The target is a putative response regulator receiver domain protein from Desulfatiglans, and the binder is a nanobody; both chains are numbered sequentially as shown, not by an antibody scheme.

Target sequence, possibly one domain of the full protein: MGEHPSVKVLIVEKSAEISQTLKSILEKRGFDISMEPGAEKGLQLLKEGGVALAFAGSTEEGIPTLELMRKIVMQSPMTSLILISELGNEELHEKAEGYGILGNIRPQAPTDGLDELIDTFDNIHKTLRTRK

Starting nanobody, the first running best: QVQLQESGGGLVQAGGSLRLSCAASGRGFRTLGTGWFRQAPGKEREFVTAINAFGEPTNYADSVKGRFTISRDNAKNTAYLQMNSLKPEDTAVYYCAGKVVSRSGGLIAKIYWGQGTQVTVSS

Predicted starting complex, target first:
Amino acid sequence: MGEHPSVKVLIVEKSAEISQTLKSILEKRGFDISMEPGAEKGLQLLKEGGVALAFAGSTEEGIPTLELMRKIVMQSPMTSLILISELGNEELHEKAEGYGILGNIRPQAPTDGLDELIDTFDNIHKTLRTRK
Amino acid sequence: QVQLQESGGGLVQAGGSLRLSCAASGRGFRTLGTGWFRQAPGKEREFVTAINAFGEPTNYADSVKGRFTISRDNAKNTAYLQMNSLKPEDTAVYYCAGKVVSRSGGLIAKIYWGQGTQVTVSS
Repeated sequence: MGEHPSVKVLIVEKSAEISQTLKSILEKRGFDISMEPGAEKGLQLLKEGGVALAFAGSTEEGIPTLELMRKIVMQSPMTSLILISELGNEELHEKAEGYGILGNIRPQAPTDGLDELIDTFDNIHKTLRTRK
Repeated sequence: QVQLQESGGGLVQAGGSLRLSCAASGRGFRTLGTGWFRQAPGKEREFVTAINAFGEPTNYADSVKGRFTISRDNAKNTAYLQMNSLKPEDTAVYYCAGKVVSRSGGLIAKIYWGQGTQVTVSS
């Protein structure tokens, strides 16, 4: 049994390069990864429940990333969310504030800051798994 | 600081019903969602269901679909789990969790947990 027993992660991103890079890193951490280039199917998978962490970026439908963020937060409120976007820190703070995302990674450098975000998630997820 | 308090657990015969409550208290935070989880003896804590801040439920765990219903009273800042047609396998400690953000500008959500309430279903 791995250290992350079947913790489900969903990547909603149309770029196969970005999705595969994220998947490779997350699998080394022991996560169970699903990848969806489309928002519709990504949201459908989230609706099934049990996804602990999601990445939301560009989609085949081309909907704005902030719109996808809002749908995910509304539809799966206990899922931790990392955006994949070119939004700057100030714009992100203004427009994503109050939605409770873990953070943002940039499409052109998706590994920058990723380990820190996963560590933050692990701390939160460890609390979810806490037993007495 | 946010505190969550579960109530409504207890001993019930199979086929019976219970309603769990999860009351949130504190200042300076907005609740994005409230979830119910349960942990049976010797098992990992598992997701049961959740509800967003607008009162819209998510999916339910397959094992509870059609029997459990989540709801929310925003005026009381309380989420409820109505558990009907209870079975012995529903025996567990039930935990509520609240995903919250600071009203004063925090980006990162924190998850707060209640202490849990025991539900025991006898055959």

Every complex described here is a computer model, and every effect on binding is predicted by scoring such modelled interfaces, not measured.

Our calculations indicate that p.Gly35Ile + p.Ile51Asp disfavors complex formation with the target. Gly35 lies in CDR1 and makes only slight contact with the target's Met78, while Ile51, in CDR2, just grazes the target's Pro77. The mutant's interface is not modelled with confidence, so its contacts cannot explain the result. One plausible reason is that aspartate brings a negative charge to a place where the neighboring proline offers it nothing polar. The two mutations are made together, so neither can be blamed alone. The starting nanobody remains the running best.

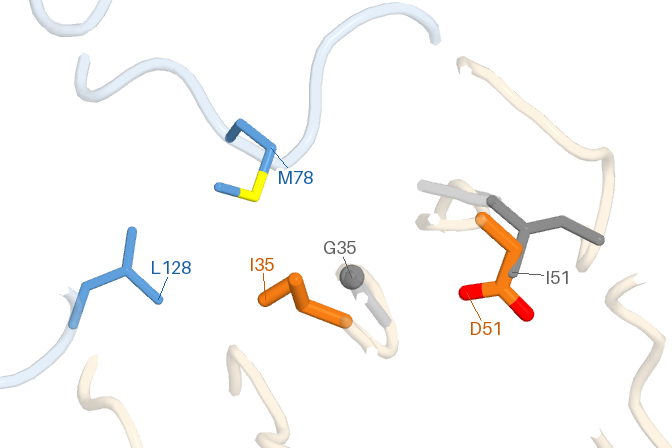
Close-up of p.Gly35Ile + p.Ile51Asp with the target's Met78 and Leu128, the old side chains in gray, the new ones in orange and the target's residues in blue. Only one of the repeated predictions is pictured each time, with dashes for its possible hydrogen bonds; the discussion ignores those that don't recur across predictions.

Entry note: the p.Leu32Ile variant of this binder is predicted to bind the target more tightly than the running best. Residue 32 is in CDR1, where leucine rests against the target's Tyr99, a loop residue. Isoleucine, equally nonpolar and of the same size but branched closer to the backbone, keeps that contact. Elsewhere, the nanobody's Leu107 gains a contact with the target's Leu92. This extra nonpolar contact may contribute to the gain, though the contacts at residue 32 itself hardly change. The mutation is carried forward, and Ile32 is now part of the running best.

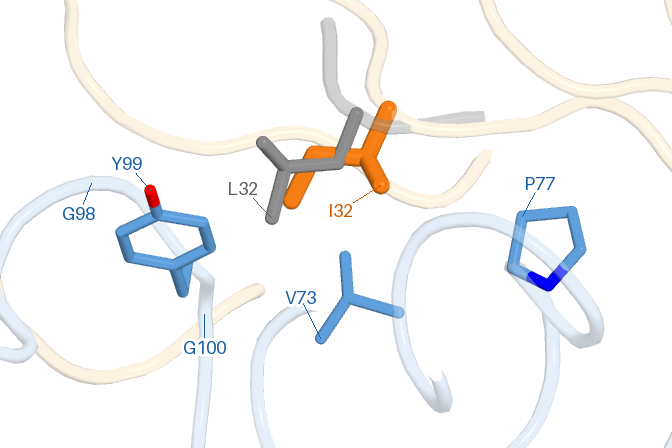
Close-up of p.Leu32Ile with the target's Val73, Pro77, Gly98, Tyr99 and Gly100.

The effect of p.Phe54Asn + p.Ala109Gly on binding is predicted to be favorable. Residue 54, in CDR2, sits against the target's Met74, and the smaller, polar asparagine still touches that methionine after phenylalanine is gone. Residue 109 is in CDR3. There, alanine lies against the target's Gly100, whereas glycine forms backbone-to-backbone hydrogen bonds with Gly100 and Ile101. The nanobody's Tyr95 also picks up a contact with the target's Leu128. The new backbone hydrogen bonds may account for some of the improvement, but the pair is not separated here, so the credit stays shared. Both mutations enter the running best.

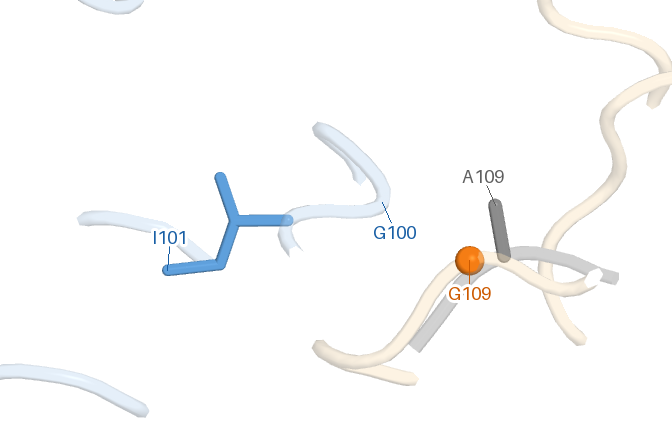
Close-up of p.Ala109Gly with the target's Gly100 and Ile101.

With p.Asn54Leu, the binder may well bind the target just as before, according to the prediction. The mutation returns to the CDR2 position that faces the target's Met74. Asparagine and leucine are similar in size, one polar and one nonpolar, and both lie against the methionine in the models. That shared contact probably explains why the exchange matters so little: the site seems to accept either character. With no predicted advantage, the mutant is set aside and the running best keeps Asn54.

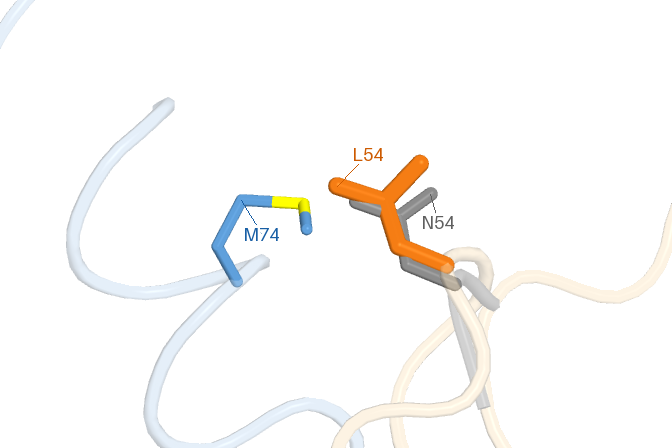
Close-up of p.Asn54Leu with the target's Met74.

The complex between the target and the p.Thr58Ser + p.Ala97Trp variant is predicted to be far weaker than that of the running best. Thr58, in CDR2, leans on the target's Pro77, and serine would offer it less nonpolar surface. Ala97, in CDR3, has only a light contact with the target's Met78, and tryptophan is a very much larger side chain. No reliable model of the mutant's contacts is available, so the cause remains open, although crowding by the tryptophan is a reasonable suspicion. The two mutations are not separated. The running best is unchanged.

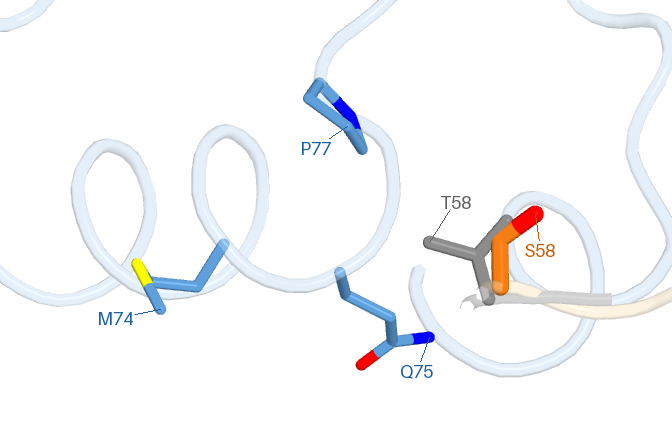
Close-up of p.Thr58Ser, laid onto the earlier design's pose, with the target's Met74, Gln75 and Pro77.

Next to the running best, the p.Asn52Asp + p.Asn54Phe variant is predicted to bind the target much worse. Both residues belong to CDR2. Asn52 uses its side chain to hydrogen-bond to the backbone of the target's Met74 and also lies against Pro77; aspartate, nearly the same size but negatively charged, loses the hydrogen bond and keeps only faint contact with both residues. Phe54 still covers Met74, as asparagine did. In CDR3, Gly106 loses its backbone-to-backbone hydrogen bond with the target's Gly98. The charge at residue 52 is a likely contributor, but the double mutant does not prove it. Neither mutation is kept.

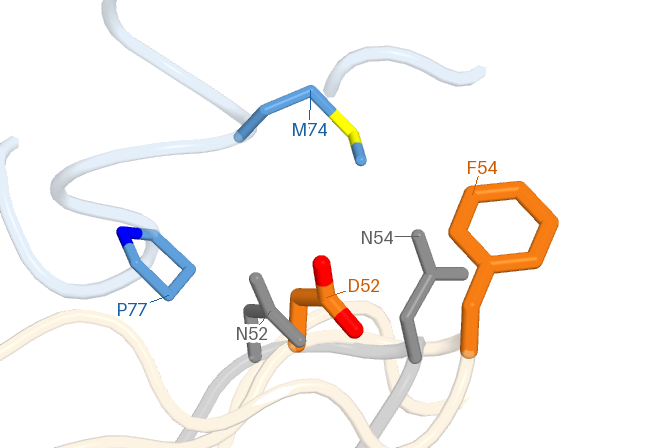
Close-up of p.Asn52Asp + p.Asn54Phe with the target's Met74 and Pro77.

Our calculations indicate that p.Gly33Ala disfavors complex formation with the target. Gly33, in CDR1, only brushes the target's Pro77 and Met78. Alanine adds a single methyl group, which settles against Pro77, and the nanobody's Trp113 gains a contact with the target's Thr127. Against these gains, Tyr95 loses its contact with Leu128, and Leu107 loses its backbone hydrogen bond with Gly100. The likely reading is that even a small added group leaves too little room here and disturbs better contacts elsewhere. The running best keeps Gly33.

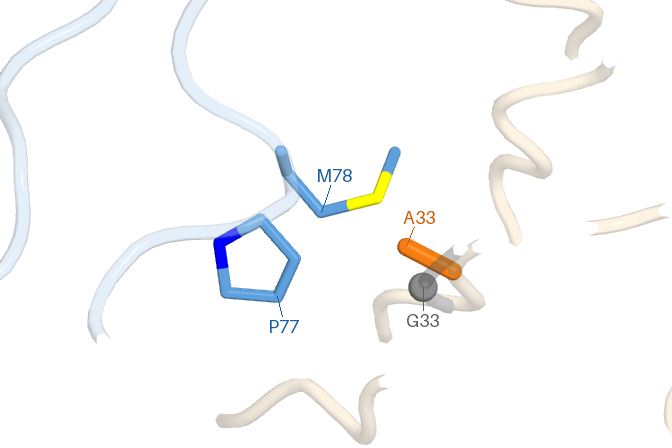
Close-up of p.Gly33Ala with the target's Pro77 and Met78.

Entry note: the p.Ala97Met + p.Leu107Ile variant of this binder is predicted to bind the target less tightly than the running best. Both residues are in CDR3. Methionine at 97 makes a fuller contact with the target's Met78 than alanine does. Leu107 nestles among the target's Leu92, His93, Ala96 and Ile101; isoleucine holds the first three, exchanges Ile101 for Glu97, and keeps the backbone hydrogen bonds with Gly100 and Ile101. Meanwhile, the nanobody's Lys99 no longer lies against Met78, and Tyr95 leaves Leu128. The larger side chain at 97 may displace Lys99, though the paired mutations leave this uncertain. The running best stands.

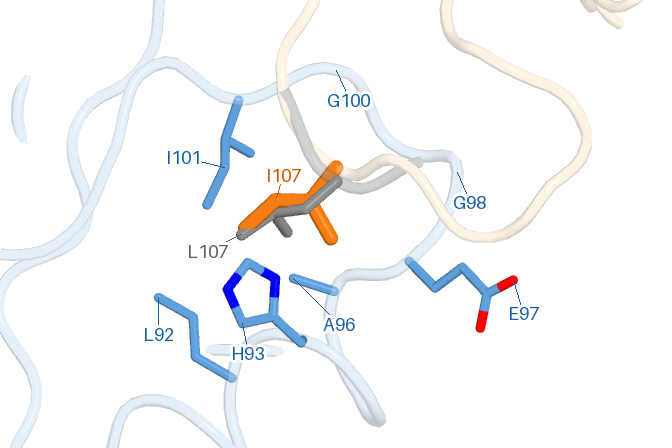
Close-up of p.Leu107Ile with the target's Leu92, His93, Ala96, Glu97, Gly98, Gly100 and Ile101.

The effect of p.Thr34Pro + p.Ile51Asp on binding is predicted to be strongly detrimental. Thr34, in CDR1, touches the target's Met78 only lightly, and Ile51, in CDR2, does the same with Pro77. The model of this mutant is too uncertain to show what replaces those contacts. Aspartate at residue 51 again puts a charge beside a nonpolar proline, which may be part of the problem, as it may be when the same mutation accompanies p.Gly35Ile. Proline's rigid ring could also matter, and the pair cannot settle the question. Nothing is carried forward.

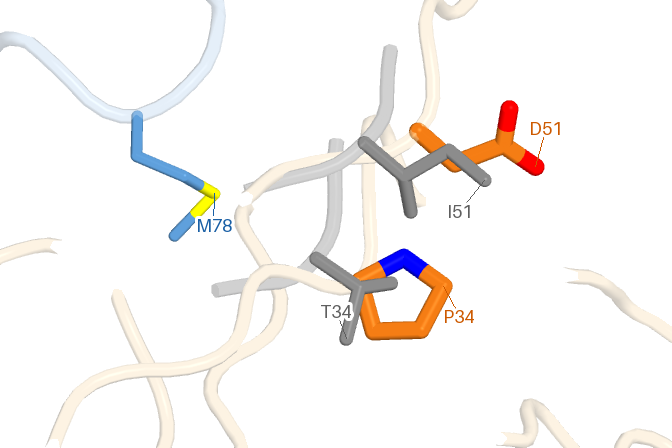
Close-up of p.Thr34Pro + p.Ile51Asp with the target's Met78.

With p.Gly98Leu, the binder may well bind the target more avidly, according to the prediction. Residue 98 is in CDR3, and its contact with the target's Met78 is slight both as glycine and as leucine. The other changes are losses: the nanobody's Asn52 no longer lies against Pro77, and Tyr95 no longer reaches Leu128. The listed contacts therefore do not explain the improvement, and it is safer to leave the cause open than to invent one. Leu98 joins the running best.

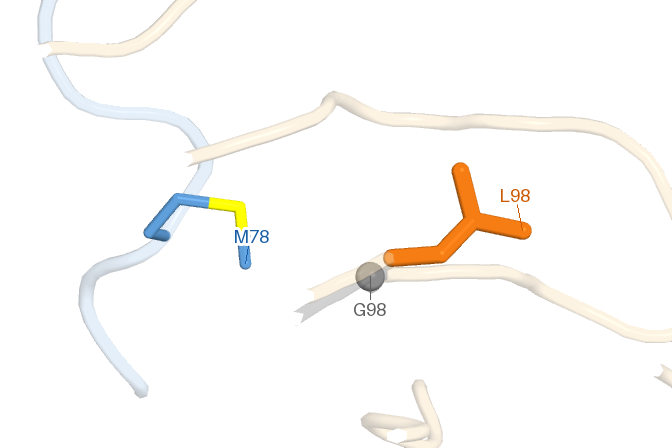
Close-up of p.Gly98Leu with the target's Met78.

The complex between the target and the p.Ile32Tyr variant is predicted to be far weaker than that of the running best. At this CDR1 position, isoleucine rests on the target's Tyr99. Tyrosine does more on paper: it touches Val73, Gly98 and Tyr99, its side chain hydrogen-bonds to the backbone of Gly98, and the nanobody's Asn52 regains Pro77. In CDR3, however, Gly106 loses its backbone hydrogen bond with Gly98, and Gly109 loses the one with Ile101. The bulkier aromatic ring probably gains its own contacts at the expense of CDR3's. As a single mutation, this result belongs to residue 32 alone. Ile32 stays.

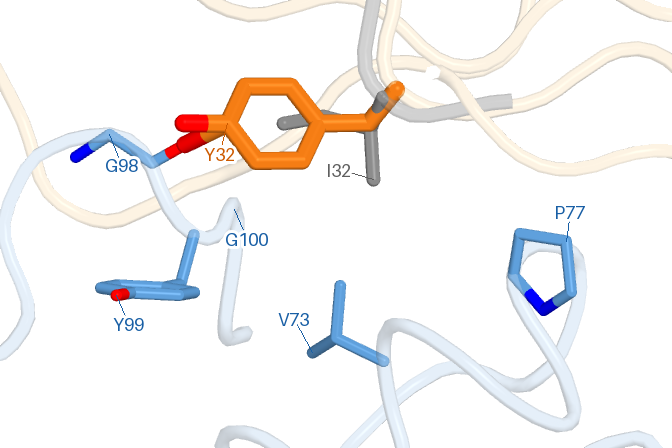
Close-up of p.Ile32Tyr with the target's Val73, Pro77, Gly98, Tyr99 and Gly100.

Next to the running best, the p.Thr58Asn variant is predicted to bind the target equally well. Thr58, in CDR2, lies against the target's Gln75 and Pro77. Asparagine gives up that packing, and its side chain instead hydrogen-bonds to the backbone of Leu46 and Gln75. Its neighbor Asn59 loses a hydrogen bond to the backbone of Lys47. The gains and losses plausibly cancel, with a polar side chain doing by hydrogen bonding what threonine does by contact. The running best retains Thr58.

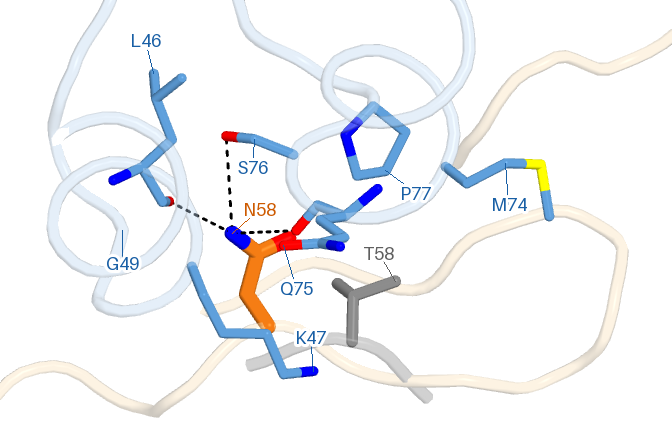
Close-up of p.Thr58Asn with the target's Leu46, Lys47, Gly49, Met74, Gln75, Ser76 and Pro77.

Our calculations indicate that p.Ile108Phe is neutral toward complex formation with the target. Ile108, in CDR3, has only light contact with the target's Gly100, Ile101 and Leu102. Phenylalanine, larger and aromatic, lies more fully against Ile101, Leu102 and Gly103. In CDR2, Asn59 loses its hydrogen bond to the backbone of Lys47. The added nonpolar contact may be offset by that loss. The mutation is not carried forward, and Ile108 remains.

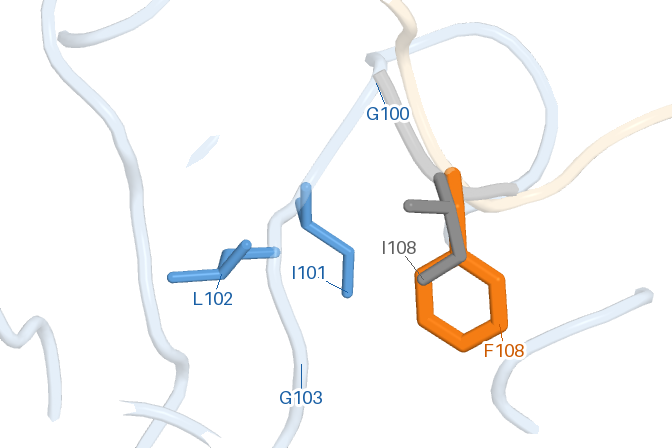
Close-up of p.Ile108Phe with the target's Gly100, Ile101, Leu102 and Gly103.

Entry note: the p.Asn59Thr variant of this binder is predicted to bind the target about as tightly as the running best. Asn59, in CDR2, has a side chain that hydrogen-bonds to the backbone of the target's Leu46 and Lys47 and lies against Lys47. Threonine keeps the hydrogen bond to Lys47, loses the one to Leu46, and extends its contact to Glu48. Both side chains are small and can hydrogen-bond, which probably makes them interchangeable here. The running best keeps Asn59.

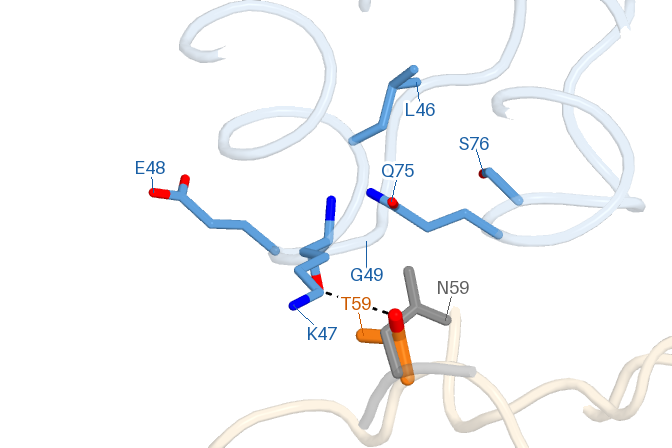
Close-up of p.Asn59Thr with the target's Leu46, Lys47, Glu48, Gly49, Gln75 and Ser76.

The effect of p.Ile32Phe + p.Leu107Val on binding is predicted to be strongly detrimental. In CDR1, phenylalanine touches the target's Gly98 as well as Tyr99. In CDR3, the shorter valine still meets Leu92, Ala96 and Ile101 but loses His93, along with the backbone hydrogen bond to Gly100. Gly106 also loses its backbone hydrogen bond with Gly98, as it does with tyrosine at residue 32. An aromatic ring at 32 is thus a likely source of trouble, though valine's smaller surface may add to it. Neither mutation is adopted.

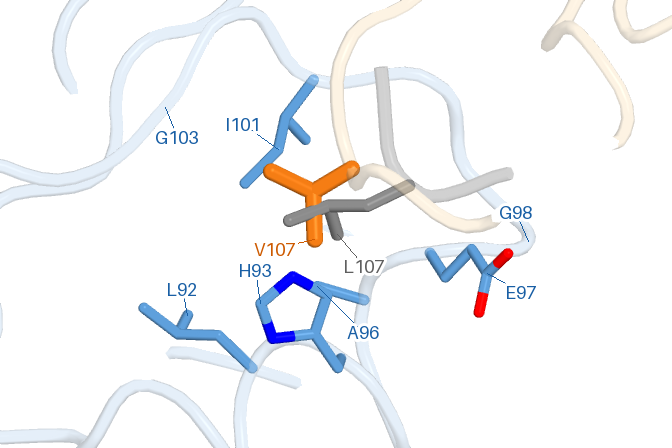
Close-up of p.Leu107Val with the target's Leu92, His93, Ala96, Glu97, Gly98, Ile101 and Gly103.

The overall best is therefore the starting nanobody with p.Leu32Ile + p.Phe54Asn + p.Ala109Gly + p.Gly98Leu, and it is predicted to bind far better than the start.

Final nanobody: QVQLQESGGGLVQAGGSLRLSCAASGRGFRTIGTGWFRQAPGKEREFVTAINANGEPTNYADSVKGRFTISRDNAKNTAYLQMNSLKPEDTAVYYCALKVVSRSGGLIGKIYWGQGTQVTVSS

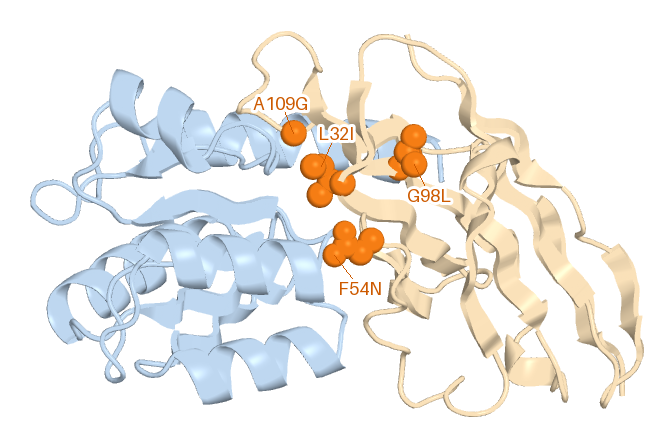
The whole final complex, with the target in pale blue, the nanobody in pale orange and the side chains that differ from the start as orange spheres.

For this target, the predictions favor a nanobody whose CDR3 lies along the Gly98–Ile101 loop while CDR2 holds the stretch around Met74 and Pro77. Residue 32, facing Tyr99, wants a compact, branched nonpolar side chain: isoleucine is favored over leucine, tyrosine is strongly disfavored, and phenylalanine appears only in a much weaker double mutant. Residue 107 fills a nonpolar pocket beside Leu92, Ala96 and Ile101, and leucine is the safest choice, since isoleucine and valine each appear only in weaker pairs.

Glycine at 109 allows backbone hydrogen bonds with Gly100 and Ile101, although its benefit is not separated from that of Asn54. Residue 54 needs only to cover Met74, which asparagine and leucine do equally well. Asparagine at 52 supplies a hydrogen bond to the backbone of Met74, and aspartate there is best avoided, with the caution that it is tried only in a pair. Threonine or asparagine suits 58, asparagine or threonine suits 59, and isoleucine or phenylalanine suits 108. Lys99, which hydrogen-bonds to the backbone of Pro77 and Thr79, is worth keeping, though it is never varied.

Near Pro77 and Met78, space seems scarce. Glycine is favored at 33, and alanine at 97 looks prudent, since methionine and tryptophan there both occur in weaker pairs. Aspartate at 51 likewise appears only in weaker pairs. Leucine at 98 is favored over glycine, for reasons the contacts do not reveal. Above all, a new contact is worth having only if it leaves the CDR3 backbone hydrogen bonds in place.